# Fitting a nanobody to a PRC-barrel surface

The target is a PRC-barrel domain-containing protein from Syntrophomonadaceae, and the binder is a nanobody. Its residues are numbered sequentially along the chain shown, not by an antibody scheme. The structures and the outcomes here are both computed; no experiment stands behind them.

Target sequence: MKLRNILSLPVFYEPTATVIGSVKEVVVDDSYRIDYLIINTNESEVRMIPSPCFVLGQHAVLIHDMASIKPCPAREESTVYEKKVGDVIYDEQGREVGAVSDFIISAQDHRVWGVEVYSGALNDILQGRCEIPLDQVTWKSITSAVIESERRA

Starting nanobody sequence: EVQLVESGGGLVQPGGSLRLSCAASGRTSSTFLYGWFRQAPGKGRELVASILVDNDYTYYPDSVEGRFTISRDNAKRMVYLQMNSLRAEDTAVYYCAAPVVGGGGGYYTYWGQGTQVTVSS

Here is the predicted structure of the unmutated complex.
């Protein structure tokens, strides 16, 4: 699932079948995993939910224990997502392919497995955006990456 | 709108097994989750199993873990609760429930009418 599709999802407390808030931000760590979610509660409070404490669905984030909702940690640095979205993608010949437009999340294990690439509005409309496995991406600088040929696992 | 109809409740001896069924109808394409809840007399409703439609992820509270199994048959629009090793404290009305996503980010919950399960010697 695309990381942007997690934003604004309702947070569903299953034991009482109630919505208790919505996702404000998805925090991805340097290992390319969701570390925690930042949520807005129904009381307009900003809180966090650690990665082990929620289940990702396409239509809701599920929690089973209200104690999983914790105060937000202090954060002074940009997340990996904030740093890498907008990076230019080149092929192995140095040709510009597009730019990182989103991360692709595994809902089952909360990992980033790939990147979405924006390659122009018309091309994206006709063919959809390309999804590139993360193991085919080499980050060359703070603003750029190179994609490689498919590797054997 | 989604309609849910439970069946398969009854009287069973301690240690016995029972399988509940939930027939789902109506606009089920927007249903992302099915849950089984139970309510004993004088108590609140308690979630005992859920299944996420996306990938069949299942959840069980500790009180029933290892004894109850939720499953579904998408072609038949059925949700099942297999209950094994039943105990007297499992006596309750059992409800099938499904939330439905609304456009405004609110919550939606559809409930069946319930089916009685009685565990007694």
């Amino acid at each position: 699932m695309k990381l942007r599709n997690i934003l604004s999802l309702p947070v569903f407390y299953e034991p009482t079948a109630t919505v208790i808030g919505s996702v404000k931000e998805v925090v991805v760590d340097d290992s390319y995993r969701i570390d925690y979610l930042i949520i807005n509660t129904n009381e307009s409070e900003v809180r966090m939910i650690p990665s082990p404490c929620f289940v990702l669905g396409q239509h809701a984030v599920l929690i089973h224990d209200m104690a999983s909702i914790k105060p937000c940690p202090a954060r002074e640095e940009s997340t990996v997502y904030e740093k890498k979205v907008g990076d230019v993608i080149y092929d192995e010949q140095g040709r510009e392919v597009g730019a990182v437009s989103d991360f692709i999340i595994s809902a089952q294990d909360h990992r980033v497995w790939g990147v979405e690439v924006y390659s122009g509005a018309l091309n994206d409309i006709l063919q959809g955006r390309c999804e590139i496995p993360l193991d085919q991406v080499t980050w060359k600088s703070i603003t750029s990456a190179v994609i490689e040929s498919e590797r054997r696992a | 709108e989604v309609q849910l109809v439970e069946s398969g409740g009854g009287l069973v001896q301690p240690g016995g097994s029972l399988r509940l069924s939930c027939a789902a109808s109506g606009r089920t394409s927007s249903t992302f989750l099915y849950g089984w809840f139970r309510q004993a007399p004088g108590k609140g409703r308690e979630l005992v199993a859920s299944i996420l439609v996306d990938n069949d992820y299942t959840y069980y509270p500790d009180s029933v873990e290892g004894r109850f199994t939720i499953s579904r048959d998408n072609a038949k629009r059925m949700v099942y609760l297999q209950m094994n090793s039943l105990r007297a404290e499992d006596t309750a009305v059992y409800y099938c429930a499904a939330p439905v996503v609304g456009g405004g980010g609110g919550y939606y919950t559809y409930w069946g009418q319930g089916t009685q399960v009685t565990v007694s010697s």

The site poses a mixed chemical problem. Its strands offer a largely greasy surface: Pro10, Phe12, Ala17, Val19, Ala60 and Leu62. The loops around them add an acid, Glu14, two histidines, His59 and His64, and exposed backbone near Gln58. A binder must cover the greasy part while giving the polar groups suitable partners.

In the starting model, the nanobody's first loop (CDR1) placed Phe32 and Leu33 on the strands. The second (CDR2) used Ser50 and Asp54 for hydrogen bonds, and the third (CDR3) added Pro99, Val101 and Tyr107. Each step below was compared with the reference, meaning the best design so far.

## Step 1: Y59F

Tyr59, in the nanobody's CDR2, lay against the target's His64. The substitution removed its hydroxyl and kept the ring. The new design scored above the start and became the reference. Phe59 still rested on His64. The hydroxyl had no modelled partner on the target, so losing a polar group there probably cost nothing.

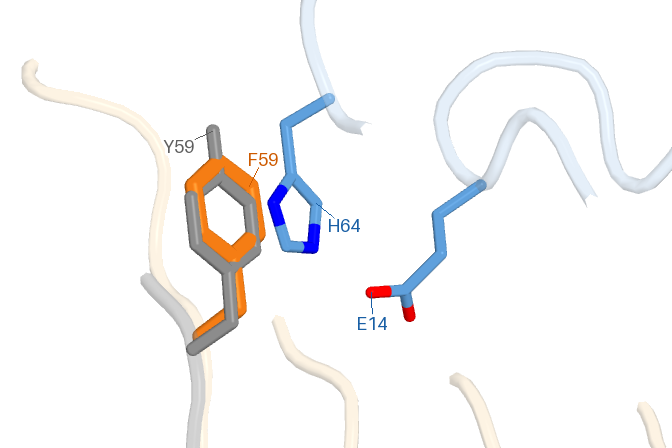
Y59F near the target's Glu14 and His64, with the old side chain gray, the new one orange and the target's residues blue. Each close-up shows one of several predicted models, with close polar atoms joined by dashes; only those that persist from model to model count as bonds in the text.

## Step 2: F59Q + P99L

This step changed two loops at once. Phe59 touched His64, while Pro99 in CDR3 sat against the target's Phe12. The pair scored far below the reference, which stayed as it was. The model no longer settled on a reliable placement, so no new contacts can be read. Gln59 gave up an aromatic ring for a polar chain, but the two substitutions cannot be judged separately.

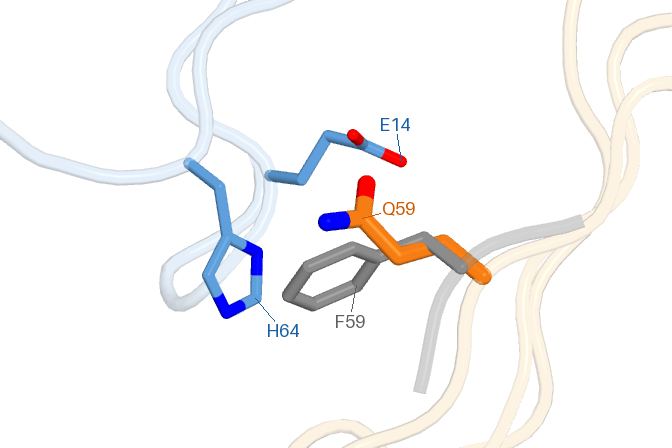
F59Q near the target's His64 and Glu14.

## Step 3: F32T

Phe32, in CDR1, covered the target's His59 and Ala60. Threonine is much smaller and partly polar. The predicted effect was strongly negative, and Phe32 was kept. No trustworthy pose emerged for the variant. The likely reason is the loss of a broad aromatic face over this patch.

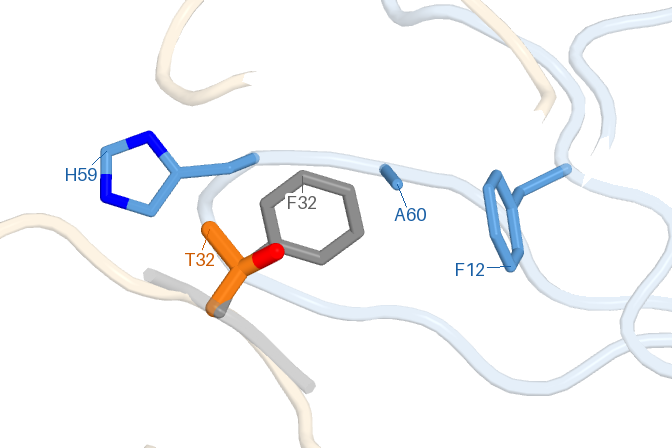
F32T laid onto the earlier design's pose, near the target's Phe12, His59 and Ala60.

## Step 4: S50G

Ser50, in CDR2, made a hydrogen bond to the target's Glu14. Glycine has no side chain with which to make one. By the score the variant was far inferior, so the reference did not change. Its placement was too uncertain to interpret contact by contact, but an acid left without its polar partner is a plausible cause.

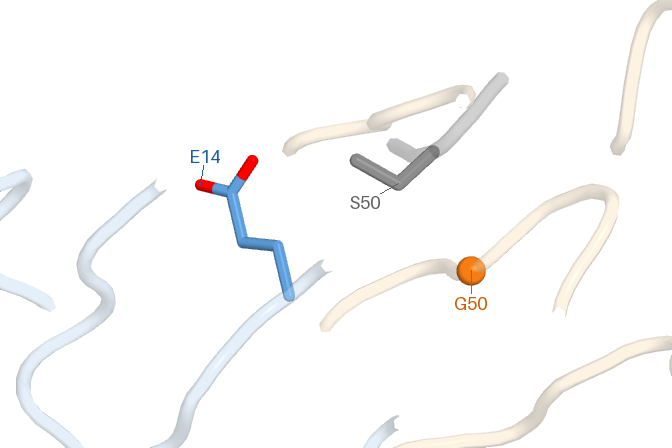
S50G near the target's Glu14.

## Step 5: L52W

Leu52, also in CDR2, lay against the target's Leu62 in the reference. Tryptophan is greasy too, but far bulkier. It scored far below the reference and was not carried forward. Without a dependable pose, the contacts do not explain the drop; the added bulk may have been more than this spot could hold.

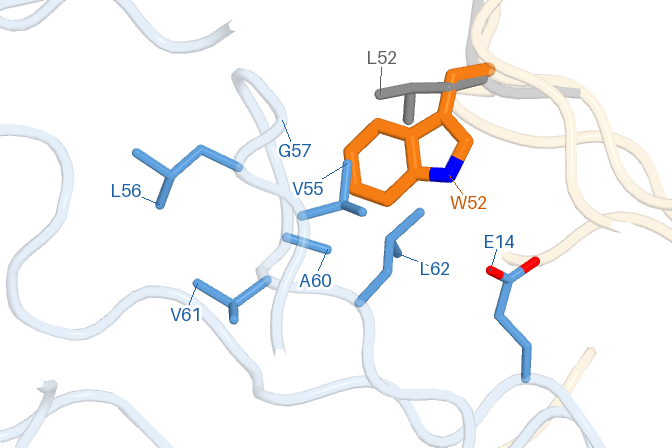
L52W laid onto the earlier design's pose, near target residues including Val55, Gly57 and Leu62.

## Step 6: L33W

Leu33, in CDR1, touched the target's Phe12, Glu14 and Leu62. This substitution also brought in tryptophan, here in the middle of the greasy strands. The predicted effect was positive, and the variant became the new reference. Trp33 kept all three contacts, reached Ala17 and gained a hydrogen bond to Glu14, while the nanobody's Phe37 now also touched Pro15. Tryptophan probably suits this spot because it is large and greasy yet can still hydrogen-bond.

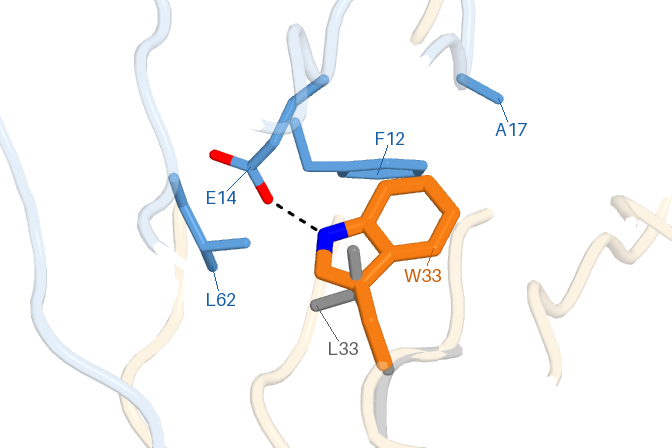
L33W near the target's Phe12, Glu14, Ala17 and Leu62.

## Step 7: V101I

Val101, in CDR3, had touched His59 in the starting model but had no steady target contact in the current reference. Isoleucine is slightly larger and equally greasy. The score was essentially level, and Val101 stayed. Ile101 did touch the target's Pro10, but that extra contact brought no visible predicted benefit.

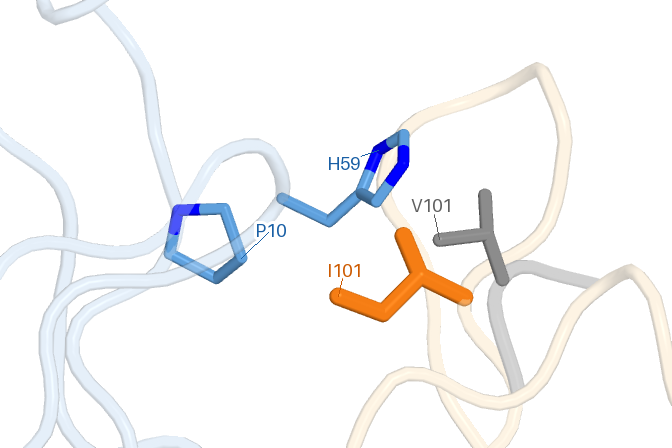
V101I near the target's Pro10 and His59.

## Step 8: P99E

Pro99 still rested on the target's Phe12. Glutamate put a negative charge in its place. This scored far below the reference, and Pro99 was retained. The model offered no firm placement. A charge facing a greasy aromatic residue is a poor match, which probably contributed.

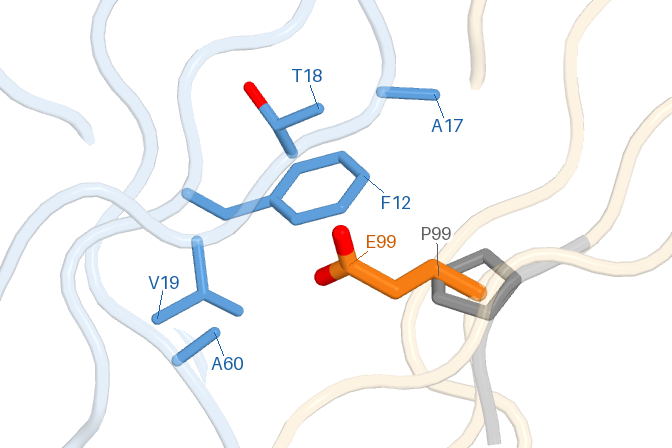
P99E laid onto the earlier design's pose, near the target's Phe12, Ala17 and Val19.

## Step 9: Y107F

Tyr107, in CDR3, lay against the target's Pro10 and Val19. As at position 59, the substitution removed only a hydroxyl. This time the result was neither superior nor inferior by the score, and the reference kept Tyr107. Phe107 touched the same two residues, which suggests that the ring does most of the work here.

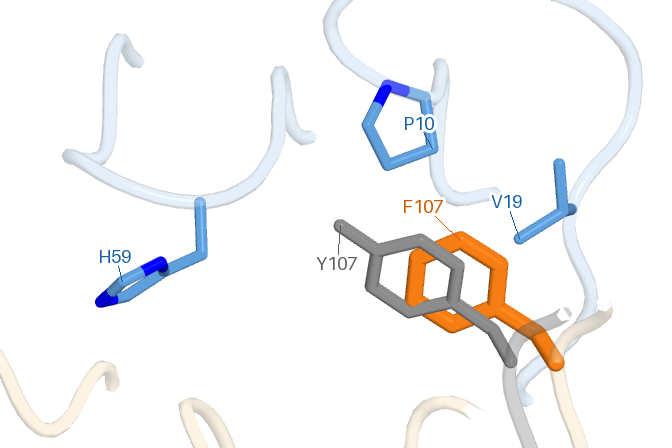
Y107F near the target's Pro10, Val19 and His59.

## Step 10: F32Y + W33N

Both CDR1 residues changed together. Phe32 now covered Phe12 as well as His59 and Ala60; Trp33 touched Phe12, Glu14, Ala17 and Leu62 and hydrogen-bonded to Glu14. The predicted effect was strongly negative, so neither substitution was adopted. No reliable pose remained. Asn33 is small and polar where Trp33 was broad and greasy, a likely handicap, but the share owed to Tyr32 is unknown.

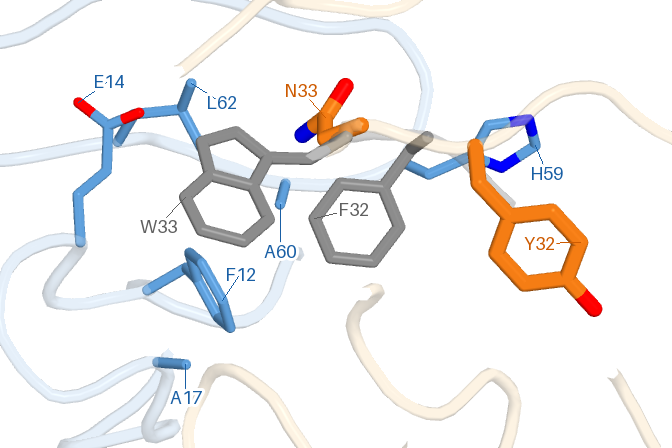
F32Y + W33N laid onto the earlier design's pose, near the target's Phe12, Glu14, His59 and Leu62.

## Step 11: F32I

Here Phe32, with its contacts to Phe12, His59 and Ala60, gave way to a side chain that was greasy but not aromatic. Isoleucine scored far below the reference, which was left unchanged. The nanobody shifted on the target, and Ile32 made only marginal contact with His59 and Ala60. Greasiness alone was apparently not enough; the flat ring seems to matter.

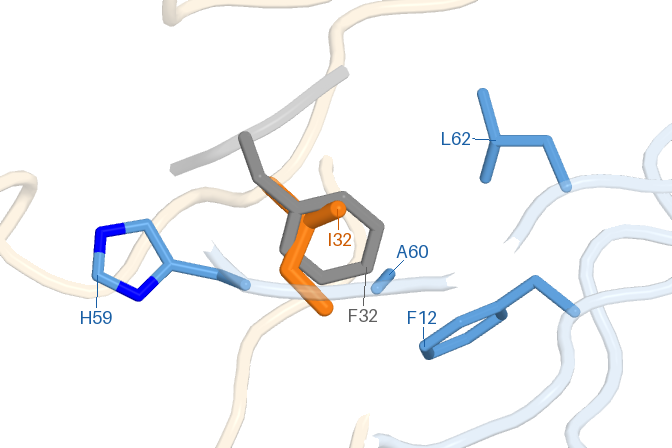
F32I near the target's Phe12, His59, Ala60 and Leu62.

## Step 12: S50N

Ser50 held its hydrogen bond to Glu14. Asparagine can also hydrogen-bond, but it is larger. By the score it was far inferior, and Ser50 remained. Only a faint contact with Glu14 was left, and the hydrogen bond was gone. Polarity alone did not preserve the interaction, so the small size of serine probably counts too.

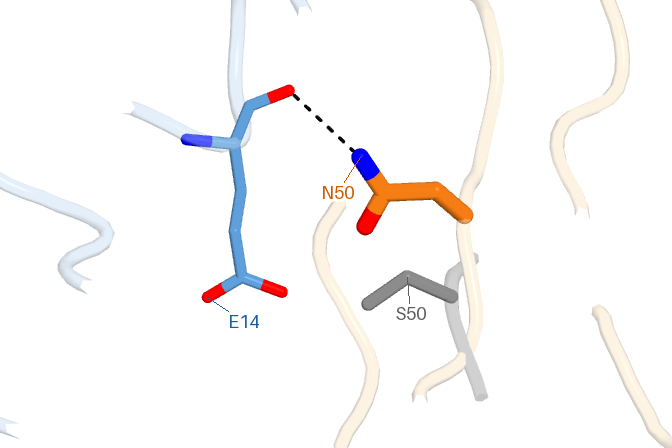
S50N near the target's Glu14.

## Step 13: P99A + V101I

Pro99 touched Phe12, and Val101 had no steady partner. The pair trimmed the first residue and slightly enlarged the second. It scored above the reference and replaced it. Ala99 stayed on Phe12, Ile101 rested on His59, and the nanobody's Trp111 gained contact with Ala17. V101I alone had made no difference earlier, so the gain depended on P99A, either by itself or in combination with Ile101; this step cannot say which.

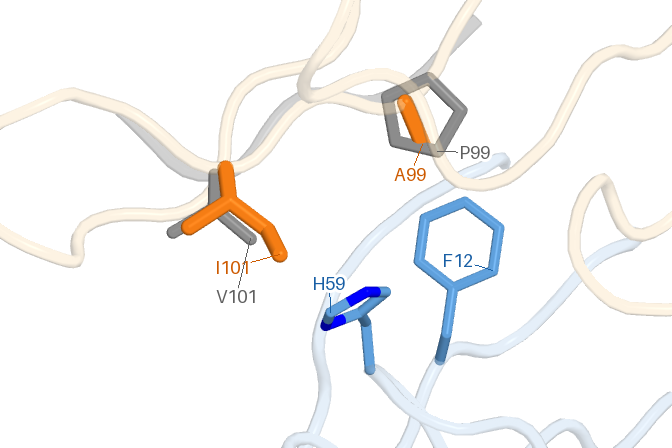
P99A + V101I near the target's Phe12 and His59.

## Step 14: D54N

Asp54, in CDR2, touched Gln58, and its side chain hydrogen-bonded to that residue's backbone. Asparagine is nearly the same size but carries no charge. The variant scored far below the reference, and Asp54 was kept. No confident placement was found. With size almost constant, the missing negative charge is the likeliest cause.

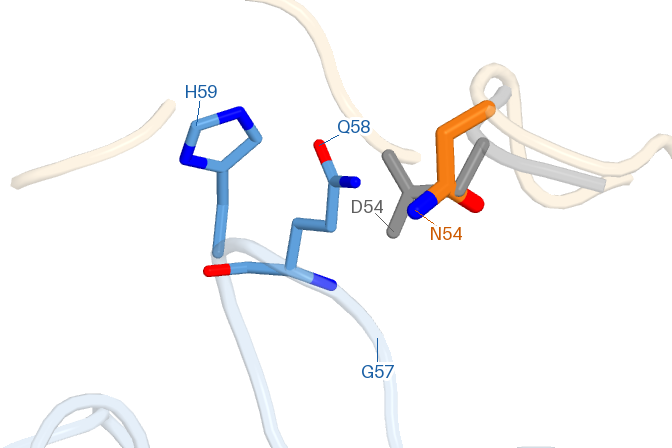
D54N laid onto the earlier design's pose, near the target's Gly57, Gln58 and His59.

## Step 15: F32N

Phe32 still covered Phe12, His59 and Ala60. Asparagine replaced its ring with a small polar group. The predicted effect was strongly negative, and the reference stood. The model again failed to settle on a pose, as might be expected when a polar side chain replaces an aromatic one on a greasy patch.

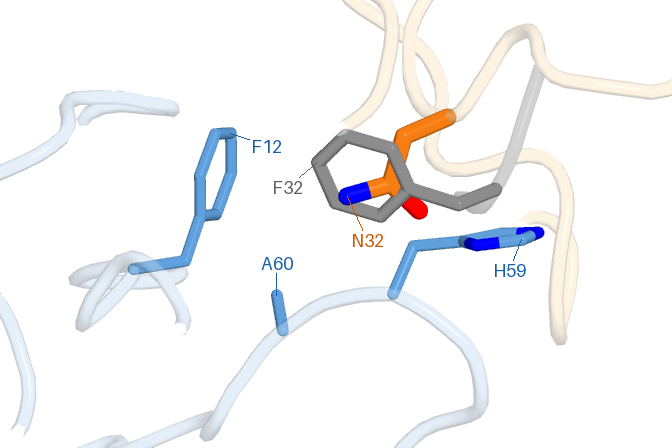
F32N near the target's Phe12, His59 and Ala60.

## Step 16: W33V + I101L

Trp33 held its four contacts and the hydrogen bond to Glu14; Ile101 lay on His59. Both were exchanged for other greasy residues. The pair was far inferior by the score and was dropped. Val33 touched only Leu62, whereas Leu101 stayed on His59. Phe37 lost Pro15 and Thr16, although Thr109 gained Ala17. The visible losses point towards position 33, but the pair does not prove it.

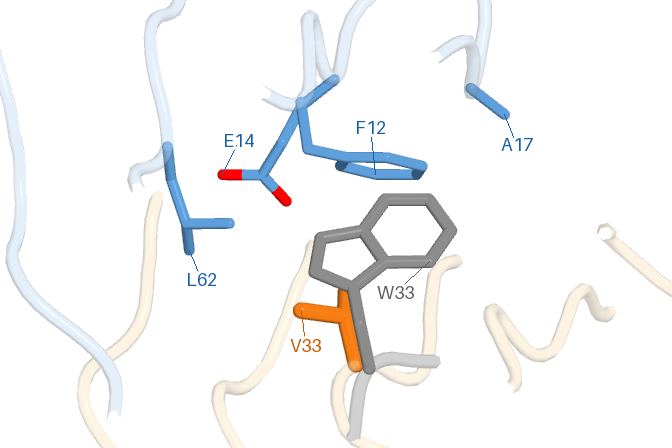
W33V near the target's Phe12, Glu14, Ala17 and Leu62.

## Step 17: W33L + F59Y

Both positions returned to their starting residues. Trp33 had the contacts just described, and Phe59 rested on His64. The design scored far below the reference, which was again retained. Leu33 kept Phe12, Glu14 and Leu62 but lost Ala17 and the hydrogen bond, and Phe37 lost all its target contacts. Tyr59 still touched His64. Tryptophan's size and polar group were probably missed, though the two effects remain entangled.

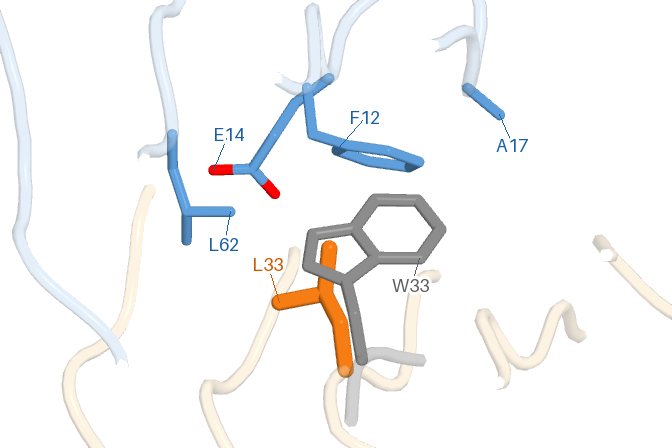
W33L near the target's Phe12, Glu14, Ala17 and Leu62.

## The best design

The best design was the reference set by P99A + V101I, which also carried Y59F and L33W. It scored far above the start, with a confident predicted interface.

Final nanobody sequence: EVQLVESGGGLVQPGGSLRLSCAASGRTSSTFWYGWFRQAPGKGRELVASILVDNDYTFYPDSVEGRFTISRDNAKRMVYLQMNSLRAEDTAVYYCAAAVIGGGGGYYTYWGQGTQVTVSS

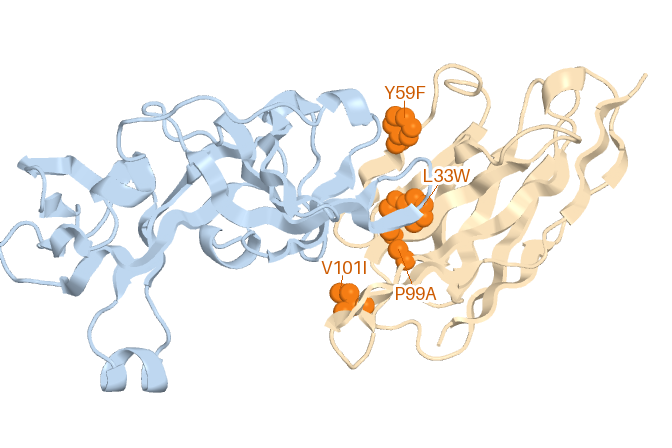
The whole final complex, with the target pale blue, the nanobody pale orange and the side chains that differ from the start shown as orange spheres.

## What this target wants from a binder

The predictions favor a broad aromatic core with a few exact polar contacts. Position 32 wants phenylalanine over Phe12, His59 and Ala60: threonine, isoleucine and asparagine all failed there by the score, while tyrosine was tried only alongside another change. Position 33 favors tryptophan, which covers the strands and hydrogen-bonds to Glu14. Its gain over leucine was seen in isolation; the later losses came in pairs.

Around that core, position 50 wants a small hydroxyl side chain for Glu14, since neither glycine nor asparagine served. Position 54 wants a negative charge by the Gln58 backbone. Leucine is the safer choice at position 52, where tryptophan was the only alternative tried.

At position 59 a plain aromatic ring is favored against His64, and at 107 the hydroxyl appears optional. Near Phe12, position 99 should avoid charge. Alanine did well there together with Ile101, but its separate value is unknown, and isoleucine at 101 showed no benefit on its own. Phe37, Leu47, Tyr57, Thr109 and Trp111 also touch the target in the final model, but none was varied, so their importance remains open.